# A nanobody against Arabidopsis CRRSP14

The target is putative cysteine-rich repeat secretory protein 14 (CRRSP14) from Arabidopsis thaliana.

Target sequence: LNMNNPYLYHKCSANQGEYKLGSLYKKSLDSGIQQLSKDNEVFRGGFVYMDHTDPNGTLRVYITFQCRGDIYGSHCRSCFATARAELFKRCPRDKAAIIWYDQCFLEFSSISTGGKINYDDNICIDTARARPNAKTHTGDDSVLEFLRLFENLTNIAVTKRNNFVKDVEKPALYAAGEKRFGNKKIYVMVQCTHDLTPRACVECVNHNVRQFQDCYEDKPVGLKKGARVLGRSCNFRFERYPFVNAKTSPNYLKF

Starting nanobody, numbered sequentially along the chain: QVQLQESGGGLVQAGGSLRLSCTTSGFTFSYYAFSWFRQAPGEEREFVGAISWSGENTDYADSVKGRFTISRDNAKNTFYLQMNSLKTEDTAVYYCAANRGYYFWYESSQYDYWGQGTQVTVSS

Structure prediction before any mutation:
């Protein structure tokens, strides 16, 4: 199992402007992040969307945090602590920013985003770029196996509750699995932010899969090595090696 | 050139059945998801139902669930809407739609290709 939690990407969103040190906005942001850090339910469930306001009710900050669907408790909290520290270091004055780690992401914004799909800033990460010397399998049918596994996982994500989290009847909006392909295996994960409806999650992951094809349409090597699309509302990953903990992934599919 | 063409619309009495067909050309049918939408006069297009590229997953609007069935025939590049127990409120122009995808979409704005529509009229 891969226990590493590498940094993946970040974005400081200039379009919402900057705040000054000592400003009410910064104080509200810090207060909201601190409130989140103390909420054990966030780390048990692996998701929060919250709005936080200053005492005068004039400034709102919106915070989203989500752990990968196989990551709970202390591992989820550890990812939050890392993401929190690095996000403020990398985006010290922006009113909106996001950072993705392998095991979680953290976002804040001055504009409400809850329950709505945000298609901005989708990032394609090619395994070939991350591992320039990795071997490829030219001409295999892994795309078809990916498509079948992806469809099955999407259905699981939007229809099955998380069986590791009590008292939550909403579908997990996460699924991961593997499929044997000759003497090889492929591994796929899909996840939506948990504030989406099941139907919105379908919309988001389909959009990301289409964007994945657009990222690699002229590069069959990338399709054969693995890739991921990071999005603000959903993400998807395809690899030729395991990258989630199957024992802690709800409804994990072996095919 | 991509083309979608509906057929099978017409006049039917309430309680009756009708089967719509959508014949496609100009793309590889087996890589596409398909949906039916409908539009009554003065209203926006409304999702009716969809079927995934593999045919293994379907979903329907609540107003038609249990009465309508979507299916696809990859050999004929055609997908269908079987409409049973028709009601007068099912009267609309029915459109088929397609997009690349490995599940399906609920929002009409997500579909790149559309048919011209076929009128379904349900009389009492």

All structures and binding effects described here are predicted by computation, and none has been measured.

## The start of CDR3 and target Arg210

There is reason to expect that N99Q makes binding to the target neither stronger nor weaker. In the starting design, which serves as the first template, Asn99 of the binder's CDR3 loop forms a hydrogen bond with target Arg210. Glutamine, one methylene longer, keeps that bond and also rests against the arginine. Elsewhere, binder Arg100 gains a hydrogen bond to target Gln213, while binder Asp112 loses its salt bridge to Arg210 and binder Glu107 its close fit against target Glu203. The gains and losses may cancel, and the template is unchanged.

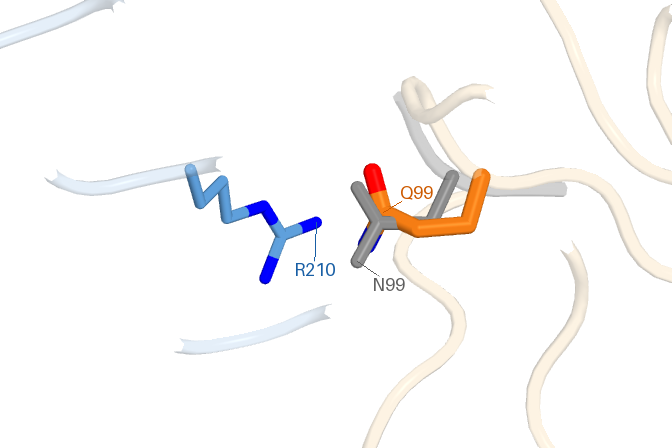
N99Q beside target Arg210, with the old side chain in gray, the new one in orange and the target residue in blue. These views use one predicted model apiece and draw its polar contacts as dashes; only those that persist from model to model count as bonds in the text.

Basically, R100N pushes predicted binding downward. Binder Arg100 only grazes target Arg210, yet with asparagine in its place the nanobody cannot be positioned reliably on the target. So slight an original contact does not explain the decline. The template keeps Arg100.

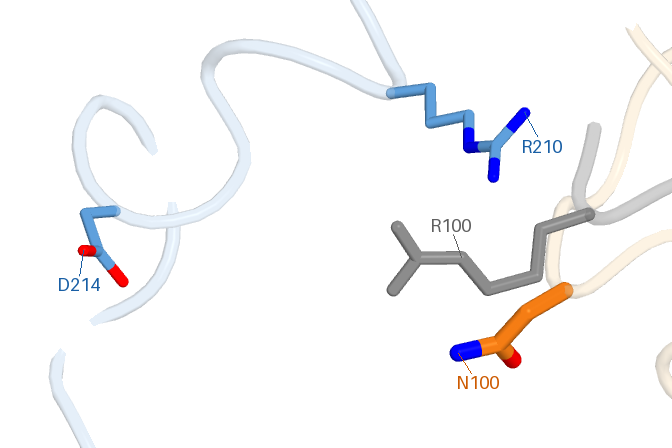
R100N with target Arg210 and Asp214.

For the N99D candidate, the computed strength of binding grows greatly. Aspartate has nearly the shape of asparagine but carries a negative charge, so the hydrogen bond to target Arg210 becomes a salt bridge. Binder Asp112 gives up its own bridge to that arginine, which suggests that position 99 is the better place from which to pair with it. This candidate becomes the template.

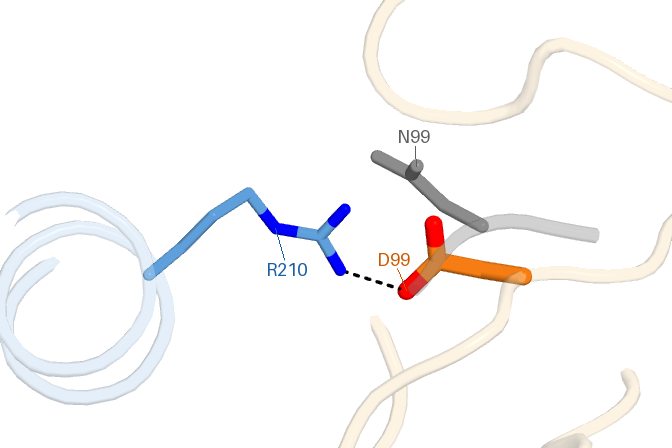
N99D with target Arg210.

## Around target Glu203

Introducing Y106K into the binder sharply lowers its predicted affinity for the target. Tyr106, in CDR3, lies against target Arg199 and Val202 while its backbone forms a hydrogen bond with target Glu203. The lysine candidate yields no dependable bound structure, so its contacts are unknown. A likely cause is that a flexible chain replaces the broad ring and brings a positive charge near Arg199. Tyr106 stays.

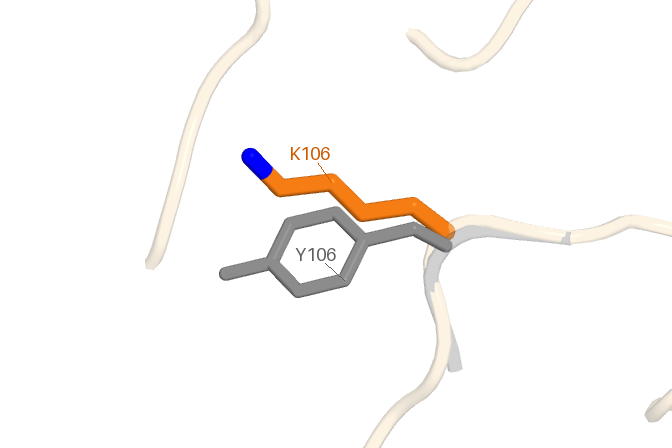
Y106K, with the old binder laid onto the new pose.

There is reason to expect that Q110R makes binding stronger. Gln110, late in CDR3, scarcely reaches target Tyr119 and Glu203. Arginine forms a salt bridge with Glu203, makes hydrogen bonds to target Tyr119 and His207, and lies along the histidine. Its longer reach and its charged guanidinium group, which has several hydrogen-bond donors, appear to suit this polar patch. The substitution joins N99D in the template.

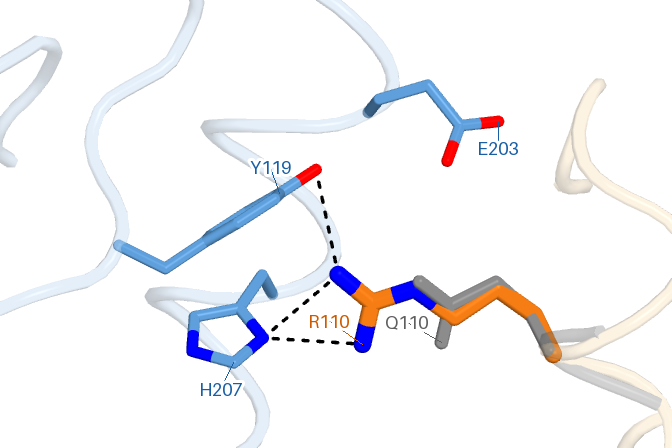
Q110R with target Tyr119, Glu203 and His207.

## CDR3 against the target's helices

Basically, G101Y moves predicted binding in neither direction. Binder Gly101 makes only marginal contact with target Arg210, whereas tyrosine reaches target Leu147. Contacts also appear in the other loops, including a salt bridge from binder Glu56 to target Arg148. However, the neighboring binder residue Tyr102 loses its contacts with target Phe150 and Glu151 and its hydrogen bond to target Thr154. One ring seems to gain at the other's expense, and the template keeps glycine.

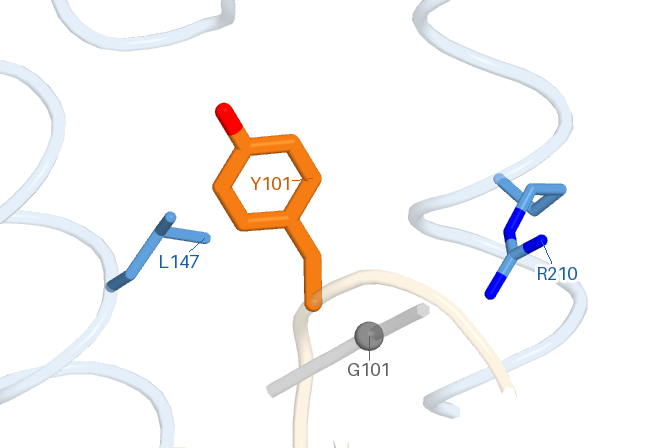
G101Y with target Leu147 and Arg210.

For the R100I candidate, the modelled strength of binding shrinks severely. In the current template, binder Arg100 makes a backbone hydrogen bond to target Arg210, and with isoleucine no trustworthy complex emerges. A hydrophobic side chain that branches close to the backbone may disturb the shape of the loop, although no contacts are available to confirm this. The substitution is set aside.

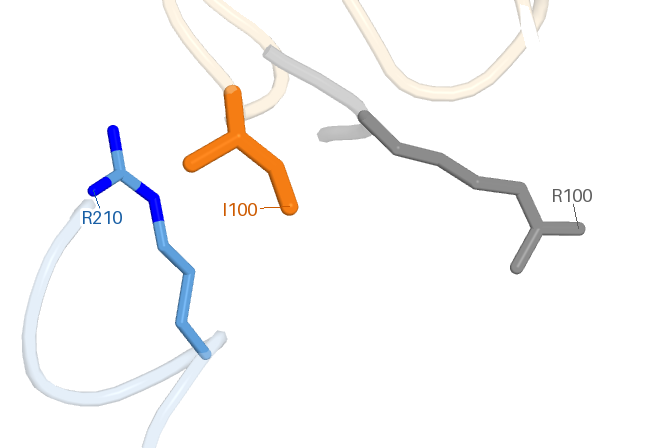
R100I with target Arg210.

Introducing Y103V into the binder greatly lowers its computed affinity. Binder Tyr103 spans target Glu151, Thr154 and Val202, touching two helical segments at once. Valine sits against target Asn206 and Val209 instead. Binder Tyr102 loses touch with target Phe150 and Glu151, and the backbone bond from binder Arg100 disappears. New contacts from Tyr31 in CDR1 evidently do not compensate. Valine is probably too small to fill the space that the ring occupies, and Tyr103 is retained.

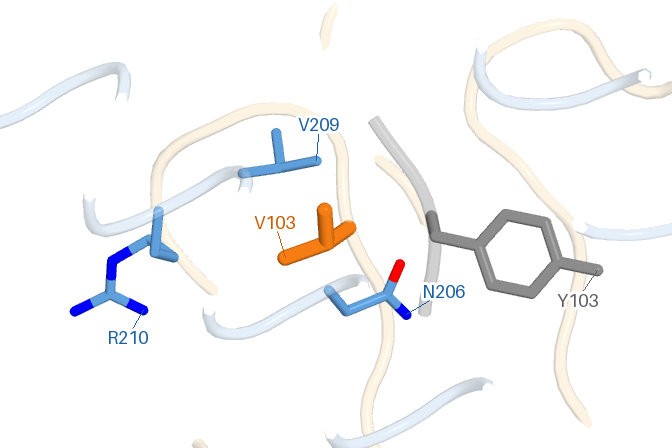
Y103V with target Asn206, Val209 and Arg210, the old binder laid onto the new pose.

## Around target Asn206

There is reason to expect that G101A leaves binding about as strong as before. A faint contact with target Arg210 gives way to an equally faint one with target Asn206. Binder Tyr31, Glu56 and Asn57 gain contacts with target Leu144, Arg148 and Glu151 respectively, but binder Asp99, Arg100 and Trp105 all lose interactions with Arg210, including the salt bridge. The methyl group appears to redistribute contacts without net benefit, and the template is unchanged.

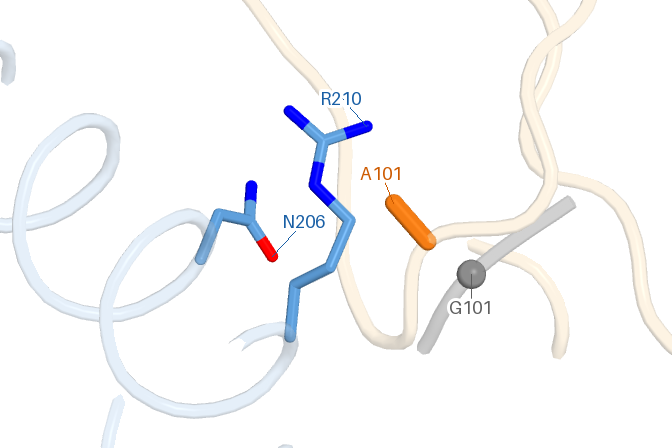
G101A with target Asn206 and Arg210.

Basically, G101S pushes predicted binding upward. Where glycine only brushes target Arg210, serine forms a hydrogen bond with target Asn206. Binder Tyr102 trades contact with target Leu147 for a closer fit against Thr154, and binder Tyr103 reaches target Asn155. There are apparent costs, as binder Trp105 leaves Arg210 and binder Glu107 approaches the similarly charged target Glu203. Because alanine brings no gain, the hydroxyl group is the likely source of the benefit. Ser101 enters the template.

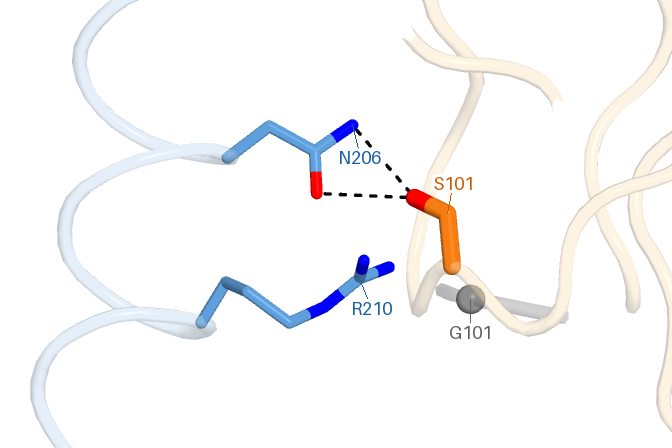
G101S with target Asn206 and Arg210.

For the F104T candidate, the expected strength of binding shrinks steeply. Phe104, in CDR3, bonds to target Asn206 through its backbone, which threonine could in principle do as well. Nevertheless, the candidate's placement on the target becomes uncertain. The contact alone does not account for this, but the ring may support the loop conformation that presents the backbone to Asn206. The template keeps Phe104.

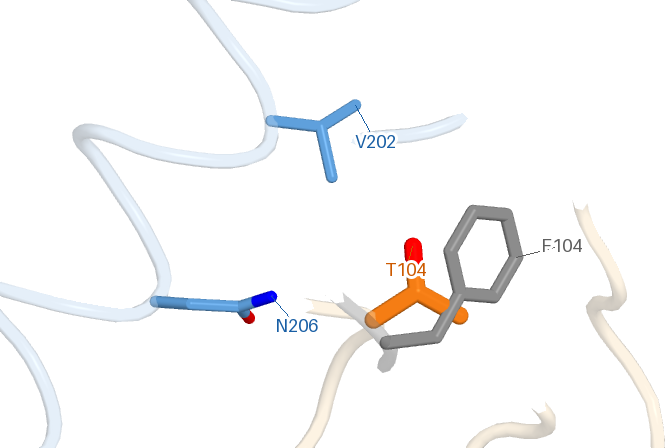
F104T with target Val202 and Asn206.

Introducing S101Q into the binder lowers its predicted affinity by a wide margin. Glutamine still forms a hydrogen bond with target Asn206, now to its backbone. Binder Tyr102 regains target Leu147 but loses its hold on target Thr154, hydrogen bond included, and its contact with Asn206. Size alone is an unlikely explanation, since tyrosine is tolerated in place of glycine here. More plausibly, the geometry of the new bond draws Tyr102 out of a favorable position. Ser101 remains.

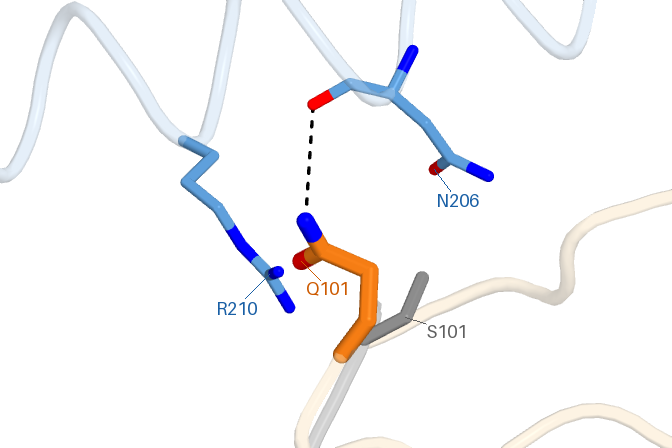
S101Q with target Asn206 and Arg210.

## The arginines on the flanks of CDR3

There is reason to expect that R110D makes binding much weaker. Binder Arg110 engages target Tyr119, Glu203 and His207 together. Aspartate loses these interactions and sets a negative charge beside Glu203, so that attraction probably turns to repulsion. Added contacts from binder Tyr31 to target Gly139, and from binder Ser54 and Glu56 to target Arg148, do not make up the difference. Arg110 stays in the template.

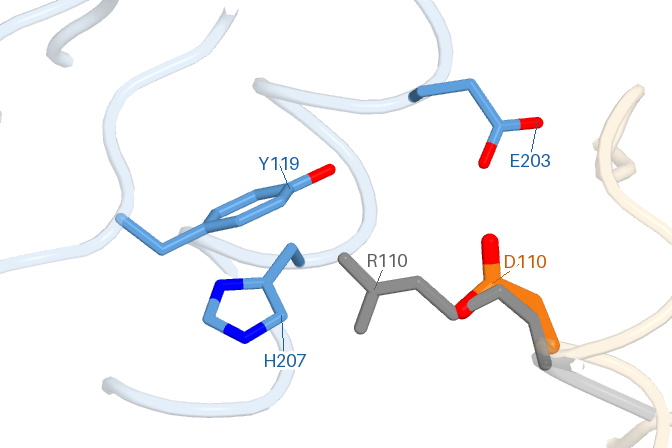
R110D with target Tyr119, Glu203 and His207.

Basically, R100S leaves computed binding where it is. In this template binder Arg100 only skims target Arg210, and serine does the same. A positive charge therefore seems unnecessary here. The poorer results with asparagine and isoleucine may reflect their particular shapes or the earlier templates that carry them, a question the contacts leave open. The substitution is not carried forward.

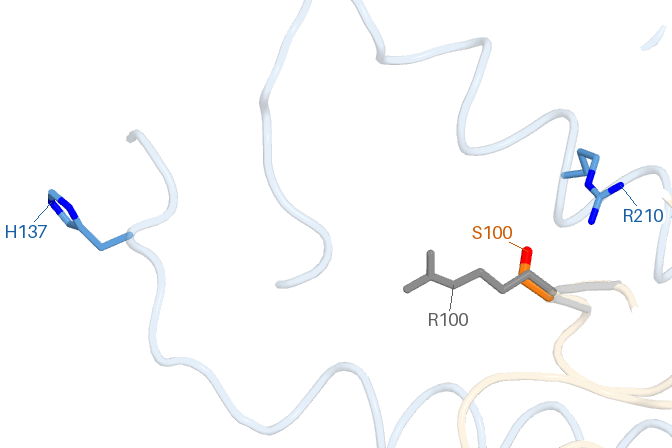
R100S with target His137 and Arg210.

## The interface as a whole

The best design of the series combines N99D, G101S and Q110R. It is predicted to bind far better than the starting nanobody, and its interface is modelled with confidence.

Final sequence: QVQLQESGGGLVQAGGSLRLSCTTSGFTFSYYAFSWFRQAPGEEREFVGAISWSGENTDYADSVKGRFTISRDNAKNTFYLQMNSLKTEDTAVYYCAADRSYYFWYESSRYDYWGQGTQVTVSS

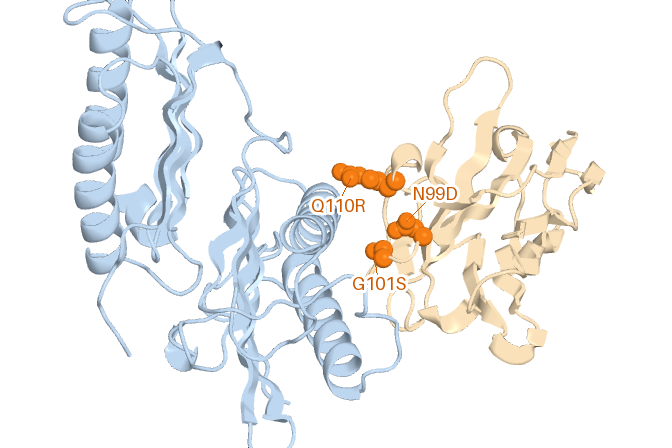
The final complex, with the target in pale blue, the binder in pale orange and the side chains from N99D, G101S and Q110R as orange spheres.

The predictions favor a binder whose CDR3 lays aromatic side chains across the target's helices. Binder Tyr103 covers target Glu151, Thr154, Asn155 and Val202, binder Tyr106 covers Arg199, Val202 and Glu203, and binder Phe104 offers its backbone to Asn206. The one replacement tried at each of these positions is very costly. Binder Tyr102 and Trp105 extend this surface, while Ser52, Trp53, Ser54 and Asn57 of CDR2 surround target Glu151 with hydrogen bonds. Binder Glu56 and Asp59 pair with target Arg148 and Arg199. No substitution tests these further contacts.

Around the rings, the predictions favor polar residues matched in charge and reach: aspartate at 99 for target Arg210, arginine at 110 for target Glu203 and its neighbors, and a small hydroxyl side chain at 101 for target Asn206. Binder position 100 accepts either arginine or serine. They disfavor removing the rings at 103, 104 and 106, an acidic residue at 110, glutamine at 101, and asparagine or isoleucine at 100.